# Designing an antibody Fv against a DUF2218 domain

This site on a DUF2218 domain-containing protein from Hyphomicrobiales mixes acidic side chains, an arginine, strand backbone and proline-bearing loops. A binder has to replace the water around the polar groups with suitable partners while fitting closely against the nonpolar ones. Every structure and binding outcome here comes from computational prediction, not measurement.

Target: MPVSEARIQSEYAQRYVGQLCKHFQHKLPVEYRAGTPTATGHITFEFGSCDLVGEDEILTMRAVAETEDDLRRLEDVLARHLERFAFRDNPPIVWADAA

Starting Fv: VH: EVQLQQSGAELVKPGASVKLSCTASGFTFTSNLMHWVKQRPEQGLEWIGRIDLDFGSTKYDPKFQGKATITADTSSNTAYLQLSSLTSEDTAVYYCARLLSMQYWGQGTTLTVSS VL: DIVLTQSQKFMSTSVGDRVSVTCKASQNIQVLLAWYQQKPGQSPKALIYSANIRYSGVPDRFTGSGSGTDFTLTISNVQSEDLAEYFCQQAYNYPYTFGGGTKLEIK

A model of the two together, with the target as the first chain:
């Protein structure tokens, strides 16, 4: 299955996990464990899923989908939503294929 | 204004231990990580490890395992670097730093190990 | 460990010139690379993080570029106060590592 990962430097890494999970939890299956030093999340979309980890000033988003087209769609959805929350530091979001 | 104030210079004998300190003040960031970095003229900058000032969890470069012990006093925003079994290889300037979106490094603590 | 190589250990330039300092990573680190300046007798000063984001207060003549394995710090309109050593640093995986440094001399 196609896999992509973005690692984002931000002092708000744990907060962003929570904000993304809270945004989606009313519409999609979401598993969210708040915390410092580590926050984790899992969001299940109809076309794929994403694991989120916020630890040590790094937010890691790992996207998995059945097809490359769905993977790119998932990357776009995640990035657009993170950009809305990330107004304080506006970190660059760069994806790399991992599988 | 964020400041990282480090303890003063140390002159110690081989085989001894030393404990260096770094106190953070005036900061409002959500990140609680404090990093320690060693600098020697010919070896450049070497990351030793980091501590979370609130939870005390640590990570080390494996080559400093057993040499360095990083601790913290969360009530005072102070991190400590303890170096044991000192040798001439430990003669260096030691910095505390916040290395991410922050510009702040401590002023450095010079450690001289001499017989 | 991720090795960062700064192939030029010394560079010489003149005021007003444009100079580029390179850093090559031993593996893909996406954009998780920072640049530091250290003037003689001073602590390191952070210039750039995430490959191309300047810290507040850093002059815009300092620019960062690159992703993956090849990174560049460019100093345009070099000033006499830019006499320093420049280090890259990766924040992709522990242990964090630094490049060996590039000493910039001003003629």

Numbering is sequential along each chain. Each round mutates the parent, the best design so far, and is compared with it.

## Round 1: light-chain Tyr92 to Gln

Changing light-chain Tyr92 to Gln in CDR-L3 gives a predicted loss. The backbone hydrogen bond to target Arg7 survives, but the ring's contact with that arginine disappears. The pose shifts, and light-chain Gln30 loses its hydrogen bond to the Arg7 backbone. A broad aromatic face probably supports the arginine better than a flexible amide. The parent stays.

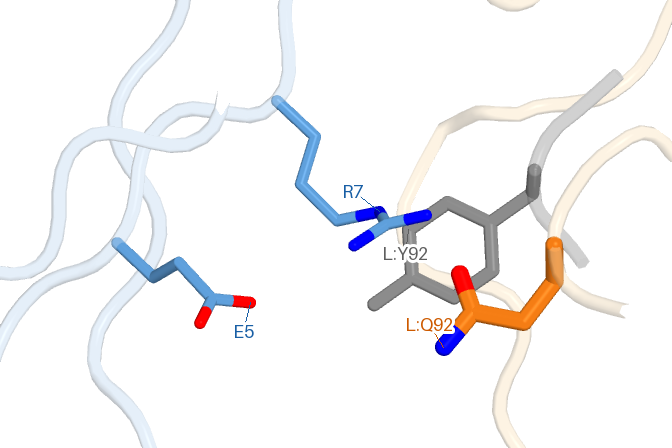
Light-chain Tyr92 to Gln near target Glu5 and Arg7, with the old side chain gray, the new one orange and target residues blue. Each close-up shows one of several predicted models, with close polar atoms joined by dashes; the discussion ignores those that don't recur across predictions.

## Round 2: light-chain Tyr92 to Arg

Light-chain Tyr92 to Arg is predicted to be severely damaging and is discarded. No reliable binding geometry emerges. Besides removing the ring, it puts a positive charge beside target Arg7, which may explain why it fares worse than Gln.

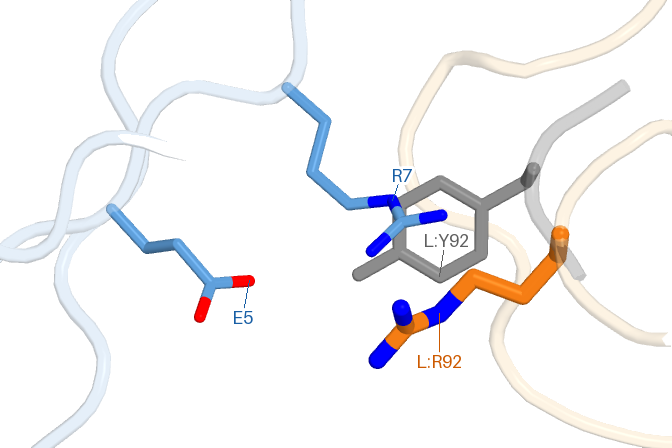
Light-chain Tyr92 to Arg near target Glu5 and Arg7.

## Round 3: heavy-chain Ser31 to Arg, Arg50 to Gln, Ser101 to Arg; light-chain Tyr94 to Trp

These four mutations bring a large predicted loss, and the Fv's placement becomes uncertain. In the parent, heavy-chain Arg50 forms a salt bridge with target Asp56, and light-chain Tyr94 hydrogen-bonds to the same residue. Heavy-chain Ser31 hydrogen-bonds to target Glu57, while heavy-chain Ser101 only grazes target Glu11. Disturbing the partners of Asp56 is a plausible cause, though no mutation is isolated. The set is dropped.

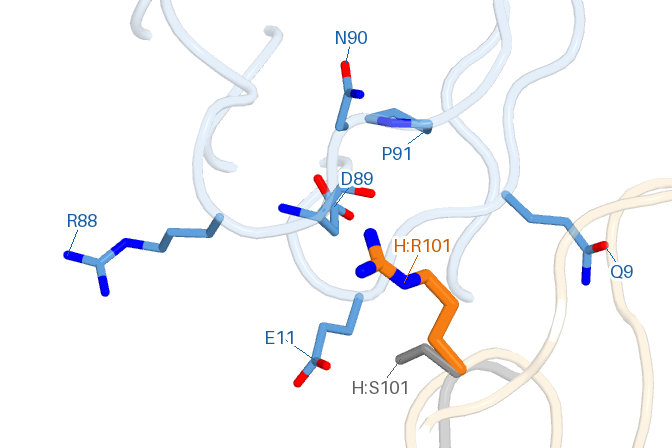
Heavy-chain Ser101 to Arg, overlaid on the parent's pose, near target Gln9, Glu11 and Arg88 through Pro91.

## Round 4: heavy-chain Phe29 to Lys, Ser31 to Lys; light-chain Leu32 to Gln, Asn93 to Tyr

With these four, the modelled interaction gets much weaker, and no dependable complex is found. In the retained parent, light-chain Leu32 rests against target Arg7 and Gln9, and light-chain Asn93 hydrogen-bonds to Arg7. Heavy-chain Phe29 hardly reaches target Glu11, and heavy-chain Ser31 engages target Glu57. Lysines near acids look attractive, but any benefit fails to offset the combined disturbance.

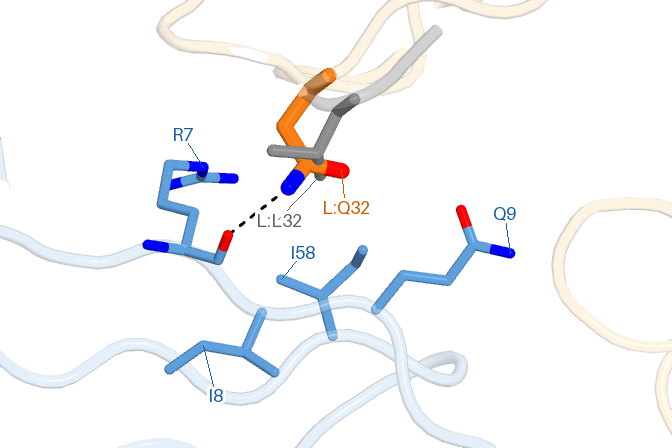
Light-chain Leu32 to Gln near target Arg7, Ile8, Gln9 and Ile58.

## Round 5: light-chain Asn93 to Gln

Light-chain Asn93 to Gln produces a steep predicted loss and is set aside. The pose becomes unreliable, although both residues carry an amide. The hydrogen bond from Asn to target Arg7 may depend on a reach that the extra methylene overshoots.

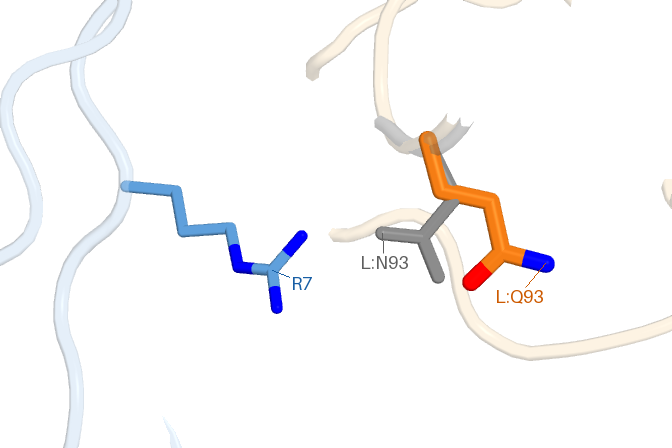
Light-chain Asn93 to Gln, overlaid on the parent's pose, beside target Arg7.

## Round 6: heavy-chain Ser31 to Asn, Leu33 to Glu, Phe55 to Tyr; light-chain Gln30 to Gly

This combination is predicted to be highly damaging, with no trustworthy arrangement, so the parent remains. Heavy-chain Glu33 puts an acid where Leu touches target Asp56, inviting repulsion. Light-chain Gly30 removes a side chain that hydrogen-bonds to the backbone of target Glu5 and Arg7. The other mutations alter the partners of target Glu57 (heavy-chain Ser31) and of target Thr36 and Pro37 (heavy-chain Phe55). The blame cannot be apportioned.

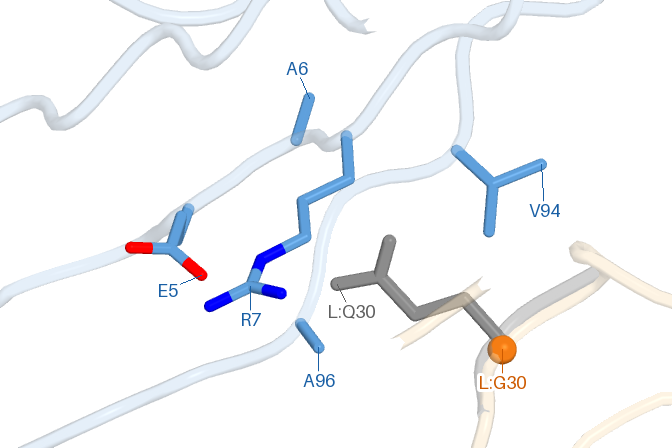
Light-chain Gln30 to Gly, overlaid on the parent's pose, near target Glu5, Ala6, Arg7, Val94 and Ala96.

## Round 7: light-chain Val31 to Ala

Light-chain Val31 to Ala in CDR-L1 yields a predicted gain and becomes the parent. Val touches target Val94, whereas Ala meets target Pro92, and neighboring light-chain Gln30 takes over the Val94 contact. The smaller side chain seems to let the loop settle more comfortably on this nonpolar patch.

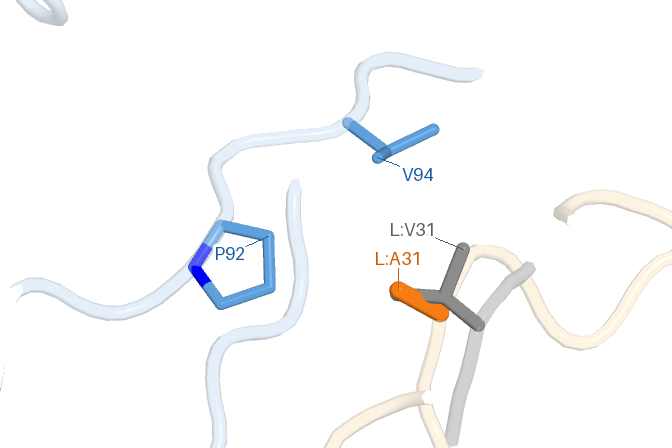
Light-chain Val31 to Ala near target Pro92 and Val94.

## Round 8: heavy-chain Ser31 to Asn

On its own, heavy-chain Ser31 to Asn in CDR-H1 makes the modelled interaction far weaker and is not kept. The binding geometry is unresolved. In this parent, the longer amide may be unable to reproduce the hydroxyl's hydrogen bond to target Glu57.

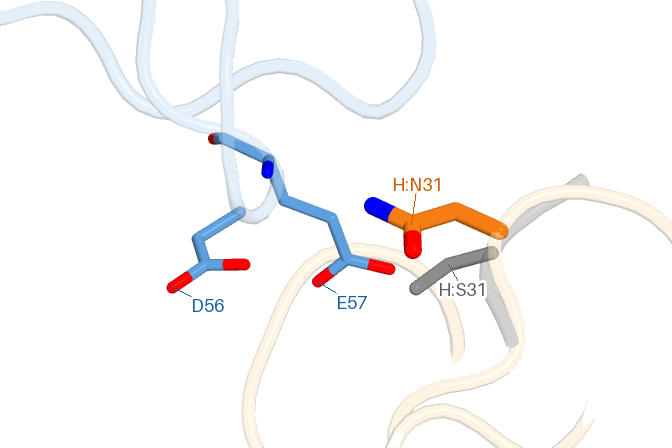
Heavy-chain Ser31 to Asn, overlaid on the parent's pose, near target Asp56 and Glu57.

## Round 9: heavy-chain Thr30 to Asn, Phe55 to Tyr, Leu100 to Arg; light-chain Gln30 to Gly

Together these give a predicted loss. Heavy-chain Tyr55 adds a hydrogen bond to target Thr36, but heavy-chain Asn30 only touches target Glu11, where Thr hydrogen-bonds. Heavy-chain Arg100 trades Leu's contact with target Gln9 for glancing approaches to Gln9 and Glu57. Light-chain Gly30 gives up the hydrogen bond to the target Glu5 backbone and most contact with target Val94 and Ala96. These losses apparently outweigh the addition, and the parent stands.

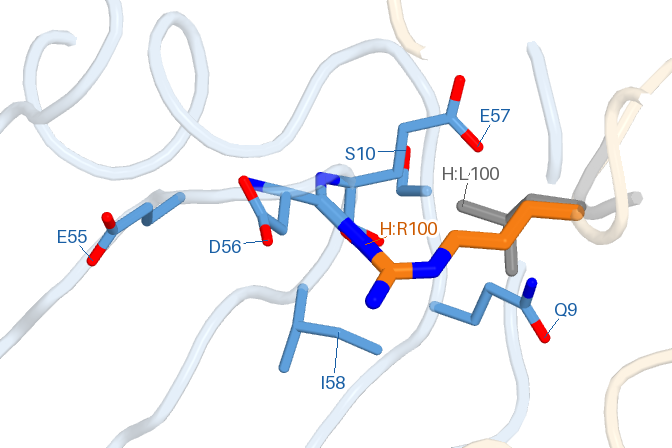
Heavy-chain Leu100 to Arg near target Gln9, Ser10 and Glu55 through Ile58.

## Round 10: heavy-chain Leu99 to Arg

A large predicted loss follows heavy-chain Leu99 to Arg in CDR-H3, and the variant is dropped. Leu has no consistent target contact, and the Arg variant finds no reliable pose despite the acids nearby. The contacts do not explain this.

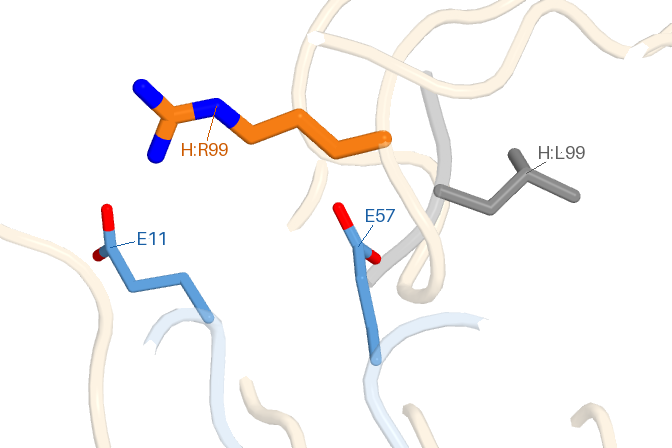
Heavy-chain Leu99 to Arg, overlaid on the parent's pose, near target Glu11 and Glu57.

## Round 11: heavy-chain Leu100 to Arg

Heavy-chain Leu100 to Arg alone is predicted to be very damaging and is rejected. The complex becomes uncertain. Leu lies against target Gln9, and its compact nonpolar shape probably fits there better than a long, charged chain, consistent with Arg's sparse contacts in round 9.

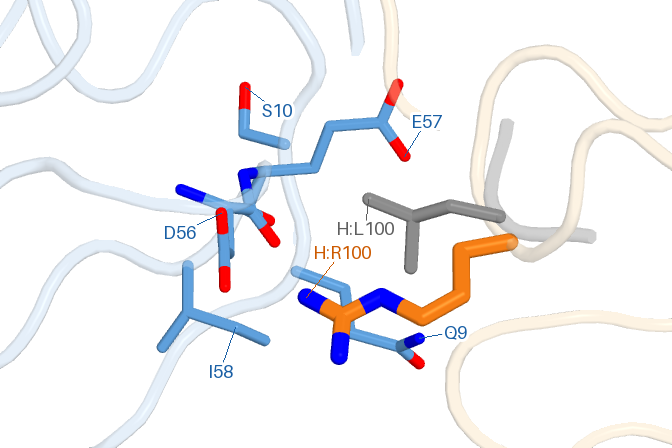
Heavy-chain Leu100 to Arg, overlaid on the parent's pose, near target Gln9, Ser10, Asp56 and Glu57.

## Round 12: heavy-chain Phe55 to Leu

The modelled interaction gets weaker with heavy-chain Phe55 to Leu in CDR-H2, so Phe stays. Both residues touch target Thr36 and Pro37, leaving no lost partner to explain it. A flat aromatic ring may cover the proline better than a branched side chain.

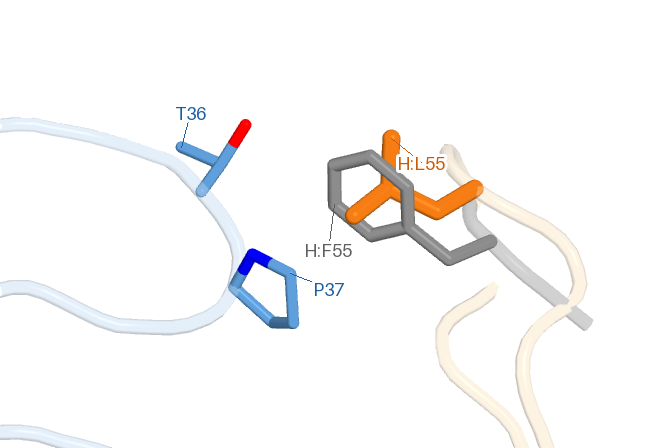
Heavy-chain Phe55 to Leu beside target Thr36 and Pro37.

## Round 13: heavy-chain Ser31 to Asn, Asp52 to Asn, Phe55 to Tyr; light-chain Asn52 to Phe

This set is predicted to be advantageous, and all four mutations carry forward. Heavy-chain Tyr55 keeps the ring against target Thr36 and Pro37 and adds a hydrogen bond to Thr36. Light-chain Phe52 sits against target Pro92, which Asn only brushes, while light-chain Ala31 loses that contact. Heavy-chain Asn52 removes a negative charge but, like Asp, scarcely meets target Pro37. Heavy-chain Asn31 touches target Glu57 without Ser's hydrogen bond.

No single mutation can take the credit. Asn31, so costly in round 8, is accommodated in this company.

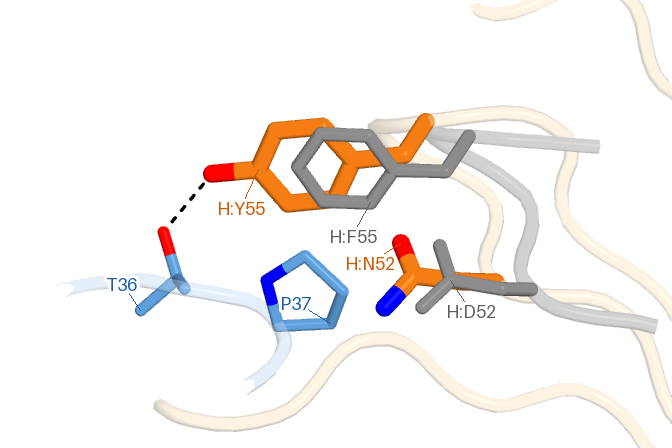
Heavy-chain Phe55 to Tyr and Asp52 to Asn near target Thr36 and Pro37.

## Round 14: light-chain Ile53 to Tyr

Light-chain Ile53 to Tyr in CDR-L2 results in a predicted loss and is not adopted. Ile touches target Pro92, while Tyr extends across target Asn90, Pro91 and Pro92 and hydrogen-bonds to the Asn90 backbone. These richer contacts leave the loss unexplained.

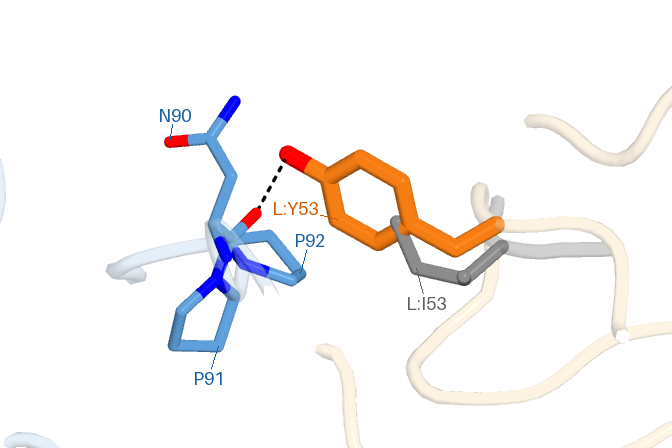
Light-chain Ile53 to Tyr near target Asn90, Pro91 and Pro92.

## Round 15: heavy-chain Leu99 to Arg

With heavy-chain Leu99 to Arg on the current parent, the modelled interaction gets stronger, and the mutation is kept. Where Leu has no steady partner, Arg forms a salt bridge with target Glu11, and heavy-chain Leu100 gains contact with target Ser10. The contrast with round 10 suggests that the round 13 mutations permit a geometry in which the charges can pair.

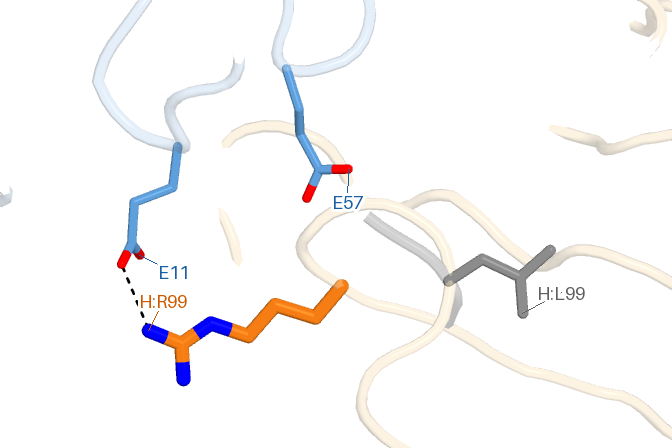
Heavy-chain Leu99 to Arg near target Glu11 and Glu57, with the parent overlaid on the variant's pose.

## Round 16: heavy-chain Leu33 to Asn

Heavy-chain Leu33 to Asn in CDR-H1 is predicted to be damaging, and Leu remains. Asn exchanges Leu's close contact with target Asp56 for a hydrogen bond. That carboxylate already has polar partners in heavy-chain Arg50 and light-chain Tyr94, so nonpolar cover may be worth more.

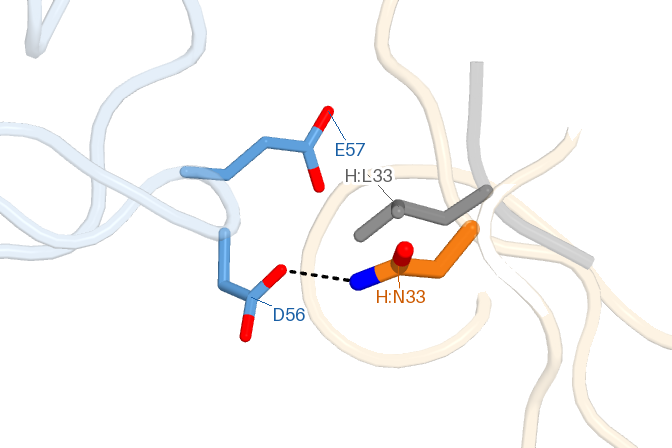
Heavy-chain Leu33 to Asn near target Asp56 and Glu57.

## The resulting design

The best design comes from round 15, with a confidently modelled interface and a large predicted gain over the start. It carries heavy-chain Ser31 to Asn, Asp52 to Asn, Phe55 to Tyr and Leu99 to Arg, plus light-chain Val31 to Ala and Asn52 to Phe.

Final Fv: VH: EVQLQQSGAELVKPGASVKLSCTASGFTFTNNLMHWVKQRPEQGLEWIGRINLDYGSTKYDPKFQGKATITADTSSNTAYLQLSSLTSEDTAVYYCARRLSMQYWGQGTTLTVSS VL: DIVLTQSQKFMSTSVGDRVSVTCKASQNIQALLAWYQQKPGQSPKALIYSAFIRYSGVPDRFTGSGSGTDFTLTISNVQSEDLAEYFCQQAYNYPYTFGGGTKLEIK

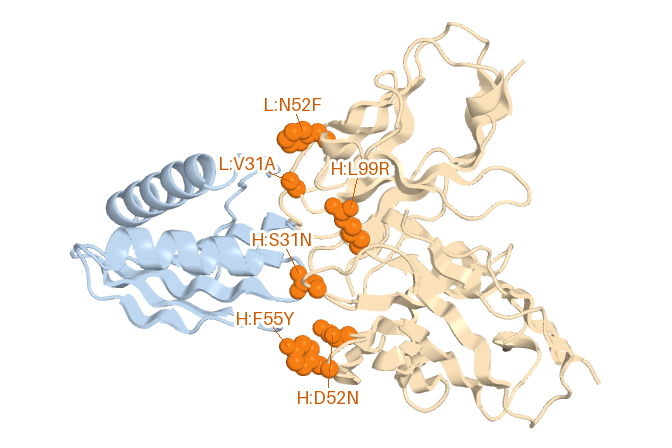
The final complex, with the target pale blue, the binder pale orange and side chains that differ from the start as orange spheres.

## What this target wants

At the target's acids, the predictions favor precisely placed partners. Asp56 takes heavy-chain Arg50 and light-chain Tyr94, with nonpolar heavy-chain Leu33 alongside. Glu11 pairs with heavy-chain Arg99, though only in the later background. In the final model, Glu57 hydrogen-bonds to the backbone of heavy-chain Leu100 and Ser101, and heavy-chain Asn31 hydrogen-bonds to target Gln14.

Around target Arg7, they favor an aromatic ring at light-chain Tyr92, a short amide at light-chain Asn93, and light-chain Gln30 reaching the strand backbone. Target Thr36 and Pro37 suit an aromatic residue at heavy-chain 55. Target Pro92 is covered by small light-chain Ala31 and Ser50 and hydrophobic light-chain Phe52 and Ile53.

The predictions disfavor Arg at light-chain 92 or heavy-chain 100, Gln at light-chain 92 or 93, Leu at heavy-chain 55, Asn at heavy-chain 33 and Tyr at light-chain 53. An added hydrogen bond does not guarantee a predicted gain, and a mutation that is costly in one parent can suit another.